# Fitting a minibinder to an arachnid Xrcc1 domain

How can a small protein grip a surface where greasy side chains lie among charged ones? Covering hydrophobic groups releases water and favors association, but burying a charge without a partner costs energy. This is the problem posed by our target, a DNA-repair protein Xrcc1 N-terminal domain-containing protein from Arachnida.

Target sequence, possibly a single domain: MPVLKIQHVVSFSSEDKVHKAENLLKPETYRKWKCATPGEKQASVILQLEKASVISSIDIGNENSAFIEVLVARSSDPAPDFHVLLVASSFMTPMDARQGTNLNRVRMFGSDKLSQSYIKEKWDRIKVVCTQPFNKASVQTSIGDAPVSNHSTGKEVHKY

Starting minibinder, 89 residues: EEYELEYELDEEGIEELREKIRENLGEEMARMFRRMLRAIREGLANETPEERRERREYLEALLREIDEDEDALYERDERGRLRRYRRRR

Co-folded model of the target and the binder:
Amino acid sequence: MPVLKIQHVVSFSSEDKVHKAENLLKPETYRKWKCATPGEKQASVILQLEKASVISSIDIGNENSAFIEVLVARSSDPAPDFHVLLVASSFMTPMDARQGTNLNRVRMFGSDKLSQSYIKEKWDRIKVVCTQPFNKASVQTSIGDAPVSNHSTGKEVHKY
Amino acid sequence: EEYELEYELDEEGIEELREKIRENLGEEMARMFRRMLRAIREGLANETPEERRERREYLEALLREIDEDEDALYERDERGRLRRYRRRR
Repeated sequence: MPVLKIQHVVSFSSEDKVHKAENLLKPETYRKWKCATPGEKQASVILQLEKASVISSIDIGNENSAFIEVLVARSSDPAPDFHVLLVASSFMTPMDARQGTNLNRVRMFGSDKLSQSYIKEKWDRIKVVCTQPFNKASVQTSIGDAPVSNHSTGKEVHKY
Repeated sequence: EEYELEYELDEEGIEELREKIRENLGEEMARMFRRMLRAIREGLANETPEERRERREYLEALLREIDEDEDALYERDERGRLRRYRRRR
């Protein structure tokens, strides 16, 4: 199962001046994308893969997002219809989000965790949506970065 | 008994919840919530029992976050439908 390469960032909702969305293209795990302003409730990024590929696993490194959703589309579509590949999944409990604890979590999603409707088709666009609705009052938190393919971990599902 | 039902998460309750999310958290959050609920209904999430519990706790916490009403109570009925109750007076 080949590691998927990301060609470029198509768009993003916001980005920090240091932790830019382009960091998601880089292999070093300390390179991350963050939203521009602490306390943003939602951040998203759209990535273009180098070529249309079957996506059978996703590894996500989180910092401070309560849940993360992954969608897929095809650049050939003039009005891209994004389909849910990974249903919004929890990366922090609401209590931890409010307290600013346990901010970092890596989750690995194999084919059994991805939409069975879309795991056999080829896609070349990935949208990652990160949300943190629990930081509404007093604690500023950033929405964490997310590597969007198994490429970000260097793991191949076939060849452990 | 000191709480009266305001809505439940059947089809009407789901739309009411989505509108509350849109009004308080914005359109993108409302769309994501709809996608998540639809995916669950269509069996697109292969969840363990622990993951299902985490999702349930997540949804309940989200509703409390946007509701801000200290008198509101959320409980599930026997069919798993989430219901909102409001304390009388």

All structures and binding outcomes here are computer predictions, not measurements.

The binder initially lays helix 2 across target strand residues, including E69 and T131, while helix 3 meets target F67, P133 and F134. Each variant is made from the best design so far, called the parent, and compared with it.

## R55M+E65Q

Problem: Would you expect R55M+E65Q to destabilise the binder–target complex?

Solution: Yes, the complex is likely to be greatly destabilised. In the parent's helix 3, R55 only grazes target A88, while E65 forms a salt bridge with target R98 and rests against F134. The variant neutralises both positions and cannot be placed reliably on the target. Either mutation could be responsible, and neither is kept.

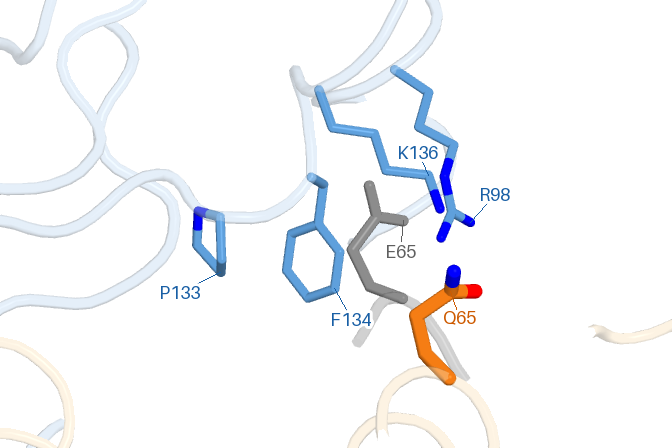
E65Q overlaid on the parent's pose, with the old side chain gray, the new one orange and target R98, P133, F134 and K136 blue. These views use one predicted model apiece and draw its polar contacts as dashes; the description keeps to bonds found in a majority of the models.

## M29K+E51Y

Problem: Is the interaction with the target likely to be reinforced by M29K+E51Y?

Solution: No, it is likely to be severely undermined, so the parent stays. Binder M29 lies against target T131, and binder E51 pairs with target R107 and K113. The variant has no dependable binding position. Introducing a charge at a packing site could hurt, as could removing the acid, but the effects cannot be separated.

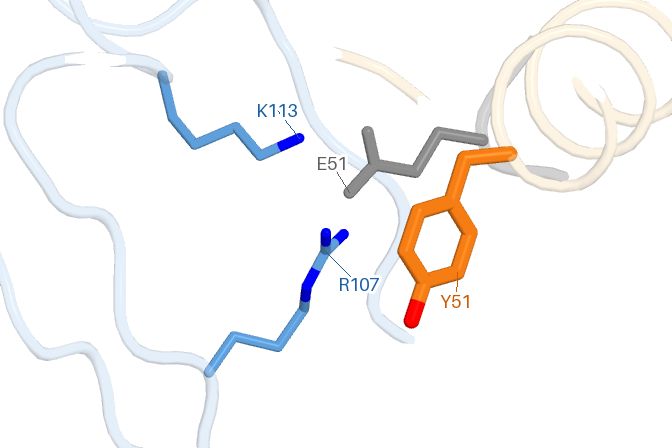
E51Y overlaid on the parent's pose, beside target R107 and K113.

## M29W

Problem: Is the M29W variant predicted to be a stronger binder?

Solution: No, it is predicted to bind about as well. Tryptophan in helix 2 meets target T131 just as methionine does. The site seems to accommodate a larger hydrophobic group without rewarding it, and methionine stays.

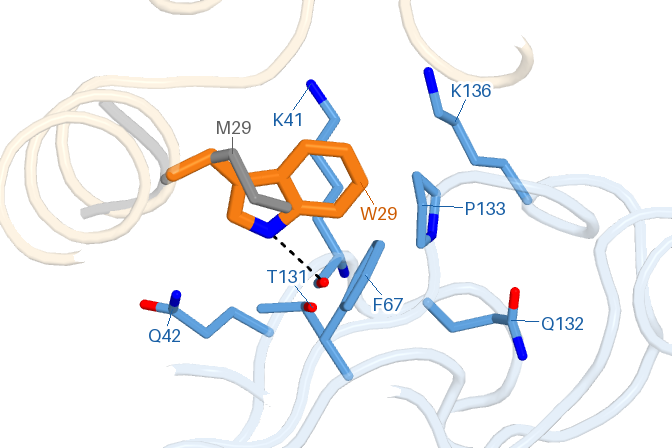
M29W among target residues including Q42, T131 and P133.

## L25G

Problem: Would you expect L25G to destabilise the complex?

Solution: Yes, the complex is likely destabilised, and the mutation is dropped. L25, in binder helix 1, only brushes target P133. In the variant, the backbones of G25 and M29 hydrogen-bond to target Q42, and that of N24 to target K41. These gains do not explain the decline; perhaps glycine's flexibility and missing side chain loosen the helix.

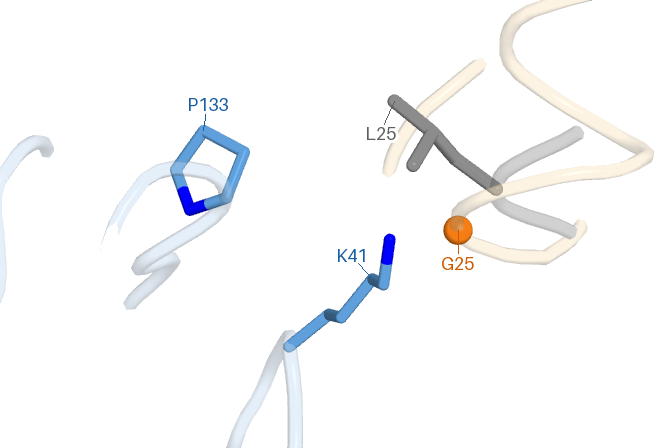
L25G beside target K41 and P133.

## E28N

Problem: Is the interaction likely to be reinforced by E28N?

Solution: No, it is likely left as is. E28 in helix 2 leans on target Q42, which the shorter, neutral asparagine hardly reaches. That contact appears to contribute little in this parent, which is retained.

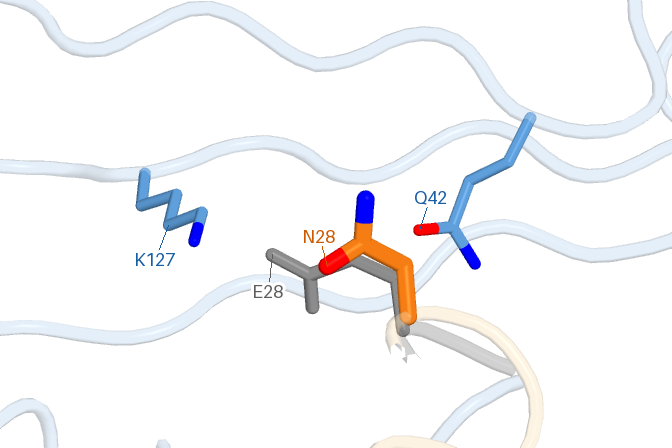
E28N near target Q42 and K127.

## E68G

Problem: Should the E68G variant be a stronger binder?

Solution: No, its computed binding is about the same, so it is set aside. Glycine removes a salt bridge between a binder loop and target K136, while binder L44 gains contact with target V87. The bridge may be worth little, as is common when water competes for the charges.

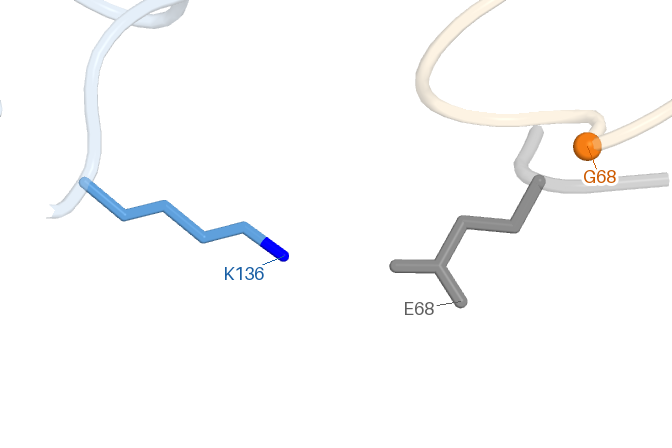
E68G beside target K136.

## E68I

Problem: Would you expect E68I to destabilise the complex?

Solution: No, stability likely stays the same, and the parent stands. The bridge to target K136 disappears again, and isoleucine finds no lasting partner. Elsewhere, binder M29 gains a backbone hydrogen bond to target Q42 and contact with P133, and binder L44 meets target V87. Very different replacements thus suggest that this loop's charge is dispensable.

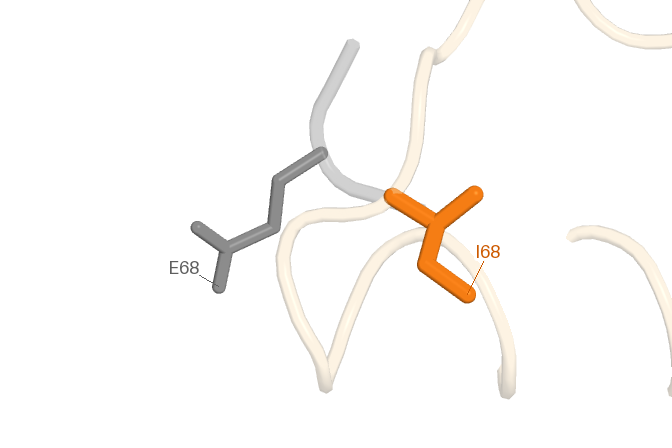
E68I with the parent overlaid on the variant's pose and no target residue close enough to draw.

## R35L+R55K

Problem: Is R35L+R55K likely to reinforce the interaction?

Solution: No, it likely undermines it badly and is discarded. R35 in helix 2 forms a salt bridge with target E69 and lies along L71 and V84; binder R55 skims target A88. No convincing arrangement emerges for the variant. Leucine cannot pair with an acid, which makes R35L a plausible cause, but lysine preserves only arginine's charge, not its shape, so R55K may contribute.

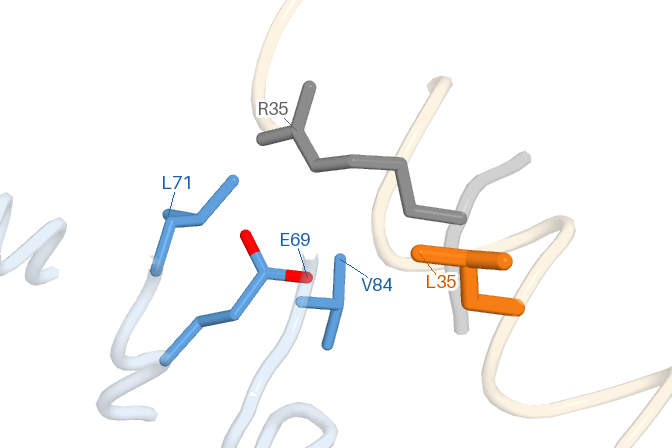
R35L beside target E69, L71 and V84.

## E65A

Problem: Is the E65A variant expected to bind more strongly?

Solution: No, it is expected to bind about as well, and is not adopted. Alanine gives up the salt bridge to target R98 but still touches F134. The bridge therefore looks optional. This casts suspicion on R55M in the earlier pair, although alanine cannot tell us how glutamine behaves.

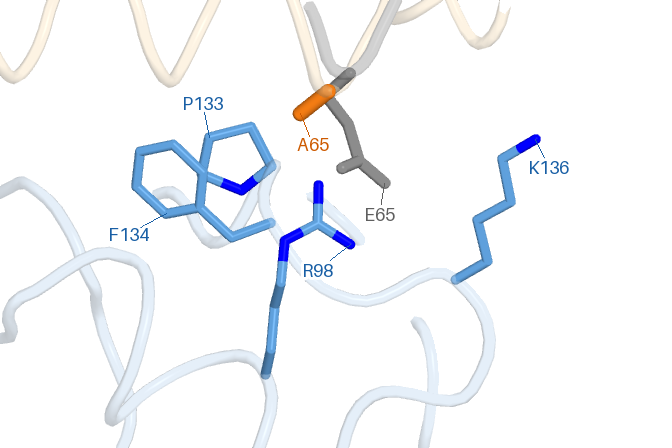
E65A near target R98, P133, F134 and K136.

## M32R

Problem: Would you expect M32R to destabilise the complex?

Solution: Yes, it is likely destabilised by a wide margin, so methionine stays. M32 in helix 2 nestles against target E69, A88 and T131, whereas the arginine variant finds no reliable placement. A nearby acid might seem inviting, but this site probably needs a flexible nonpolar chain and cannot accommodate a bulky, hydrated charge.

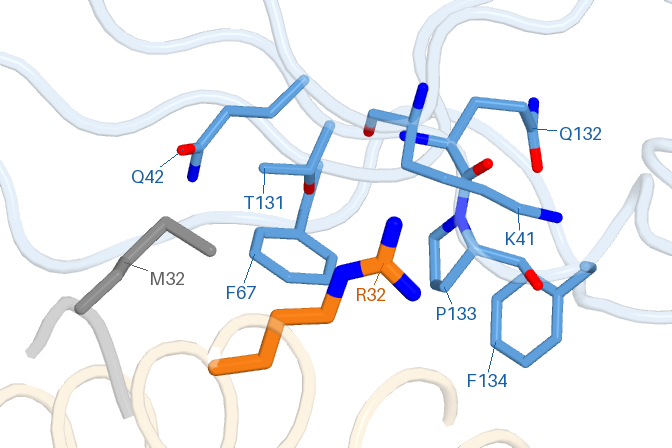
M32R overlaid on the parent's pose, with target residues including F67, T131 and P133.

## E65L

Problem: Is the interaction likely to be reinforced by E65L?

Solution: Yes, it is likely reinforced, and this variant becomes the parent. Leucine loses the bridge to target R98 but covers P133 as well as F134. The binder's M29 backbone also gains a hydrogen bond to target Q42. Since alanine removes the same charge without benefit, the gain probably comes from leucine's larger hydrophobic surface meeting the proline and phenylalanine rings.

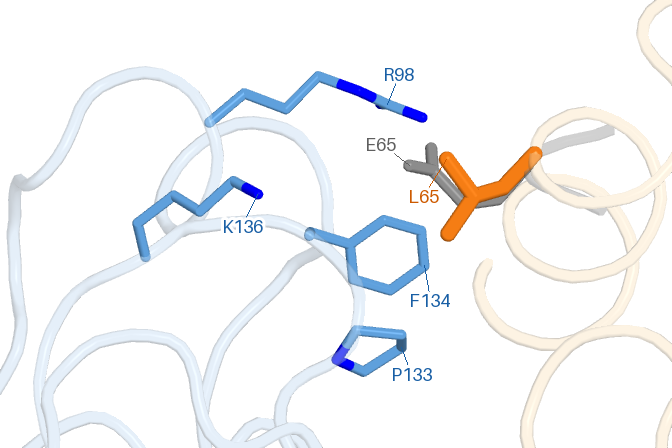
E65L near target R98, P133, F134 and K136.

## L25V+Y58F

Problem: Is the L25V+Y58F variant predicted to be a stronger binder?

Solution: Yes, it is predicted to be stronger, and both mutations join E65L in the parent. Valine keeps the contact that L25 now makes with target K41 and adds P133. In helix 3, phenylalanine keeps tyrosine's contacts with target A66, F67 and F134, but not P94.

Binder E28 gains hydrogen bonds to target S44 and, through its backbone, Q42, along with packing against V129. Binder M36 and A45 let go of target A88 and V87, respectively. Shedding a hydroxyl may suit the nonpolar patch, and valine may help seat neighboring helix 2, but neither mutation can be credited alone.

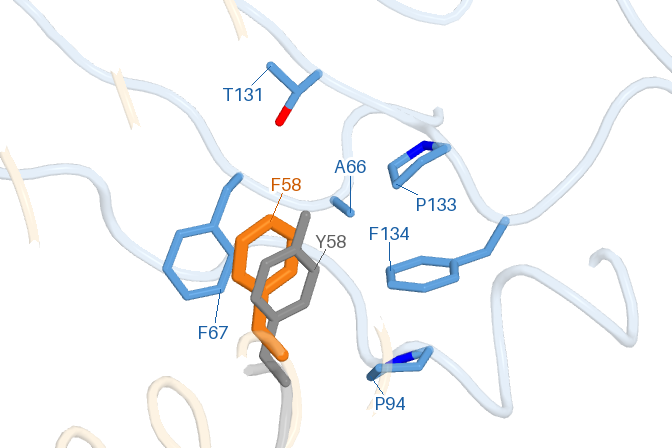
Y58F among target residues including A66, F67, P94 and F134.

## R76L

Problem: Would you expect R76L to destabilise the complex?

Solution: No, the complex is likely stabilised, and R76L is carried forward. Neither side chain at this position in binder strand 2 makes lasting contact with the target. Binder M36 regains target A88, while binder V25, E28 and R35 lose their respective contacts with target P133, S44 and L71. These shifts do not explain the gain, which may arise indirectly through the binder's fold or charge.

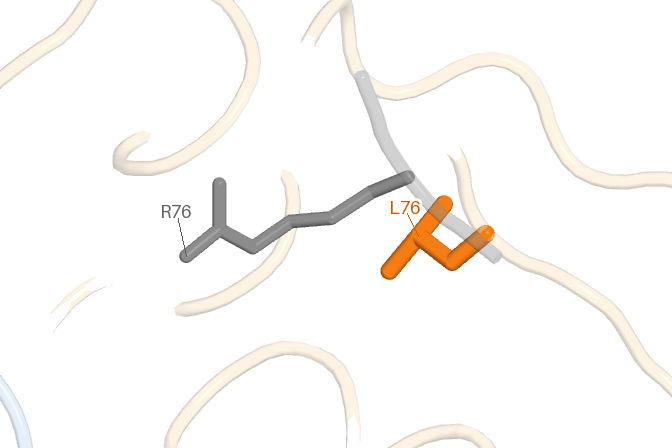
R76L, with no target residue close enough to draw.

## E28F

Problem: Is the interaction likely to be reinforced by E28F?

Solution: No, it is likely undermined sharply, and glutamate stays. In this parent, E28 forms a salt bridge with target K127, hydrogen-bonds through its backbone to Q42, and lies against Q42 and V129. Phenylalanine preserves only the packing. Binder V25 also loses target K41, and binder M29 its hydrogen bond to target Q42, although binder R31 no longer sits near the like charge of target K127.

The ring seems to disrupt a polar network. Neutral asparagine is tolerated in the starting design, so bulk, polarity or the changed parent may matter more than charge alone.

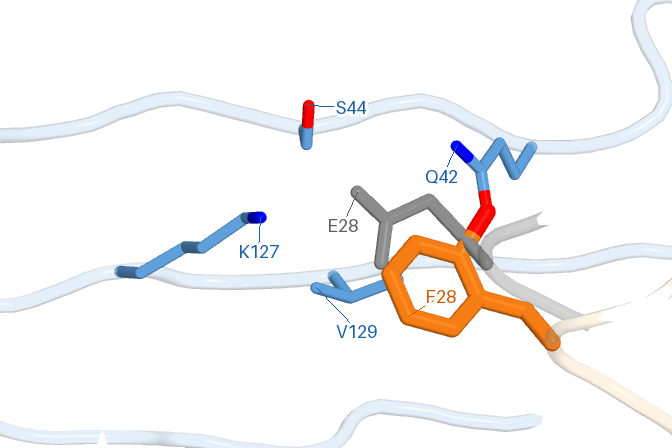
E28F beside target Q42, S44, K127 and V129.

## E27A

Problem: Should the E27A variant be a stronger binder?

Solution: No, its modelled binding is about the same, leaving the parent unchanged. Glutamate and alanine both make only glancing contact with target Q42. Consecutive helical residues point about 100 degrees apart, which may explain why this position in helix 2 seems less sensitive than its neighbor.

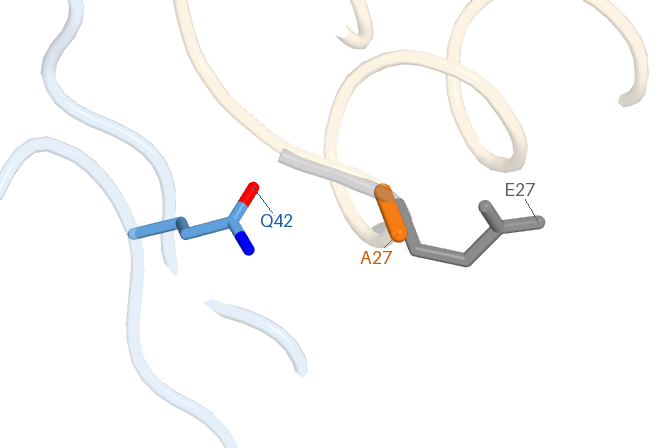
E27A near target Q42.

## V25T+E28L

Problem: Would you expect V25T+E28L to destabilise the complex?

Solution: Yes, it is likely to be greatly destabilised, and the parent stays. Threonine adds a hydroxyl where binder V25 meets target K41. Leucine removes the acid that pairs with target K127 beside Q42 and V129. The variant's placement is too uncertain to reveal new contacts. The result echoes E28F, but V25T may share the blame.

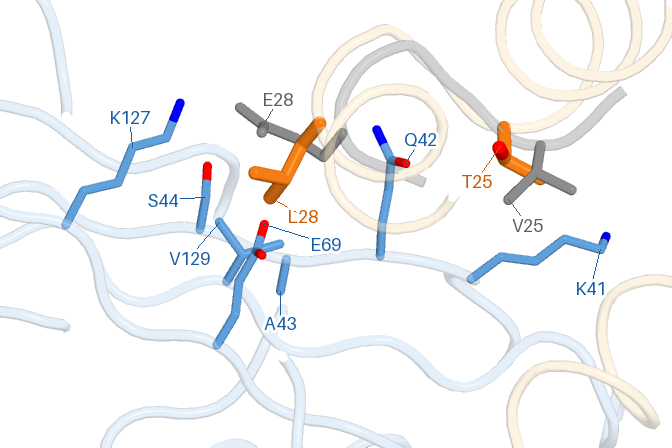
V25T+E28L overlaid on the parent's pose, with target residues including K41, Q42, K127 and V129.

## What this target wants

The best design carries L25V+Y58F+E65L+R76L and is predicted to bind far better than the start, with a confidently modelled interface.

Final sequence: EEYELEYELDEEGIEELREKIRENVGEEMARMFRRMLRAIREGLANETPEERRERREFLEALLRLIDEDEDALYELDERGRLRRYRRRR

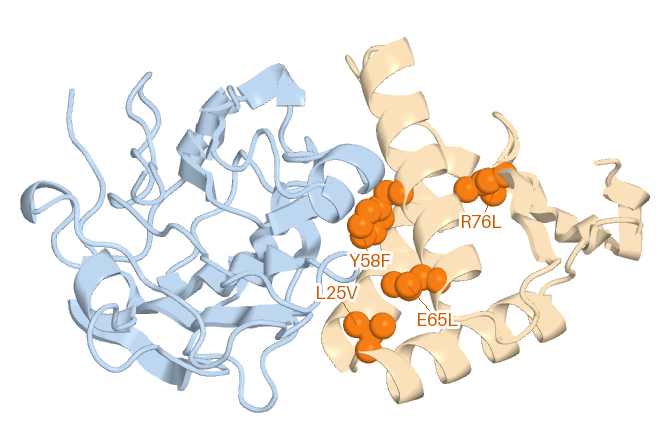
The final complex, with the target pale blue, the binder pale orange and the side chains of L25V+Y58F+E65L+R76L as orange spheres.

The predictions favor a hydrophobic face on helix 3, where F58, A61, L62 and L65 cover the target patch around F67, P133 and F134. At binder position 65, leucine does better than either alanine or a salt-bridging glutamate. On helix 2, M29, M32 and M36 supply flexible nonpolar packing around target T131 and A88. Binder V25 is favored together with F58, and L76 helps without a steady target contact.

Around this core, the favored design pairs binder E28 with target K127, binder R35 with target E69, and binder E51 with target R107 and K113. Binder R55 hydrogen-bonds to the backbone of target A88. Support for keeping R35, E51 and R55 comes only from paired mutations, while the acids at binder positions 27 and 68 appear optional.

The predictions argue against glycine at binder position 25, arginine at 32 and bulky hydrophobic residues at 28. They favor adding nonpolar surface over the target's rings while keeping a polar partner beside target Q42 and K127.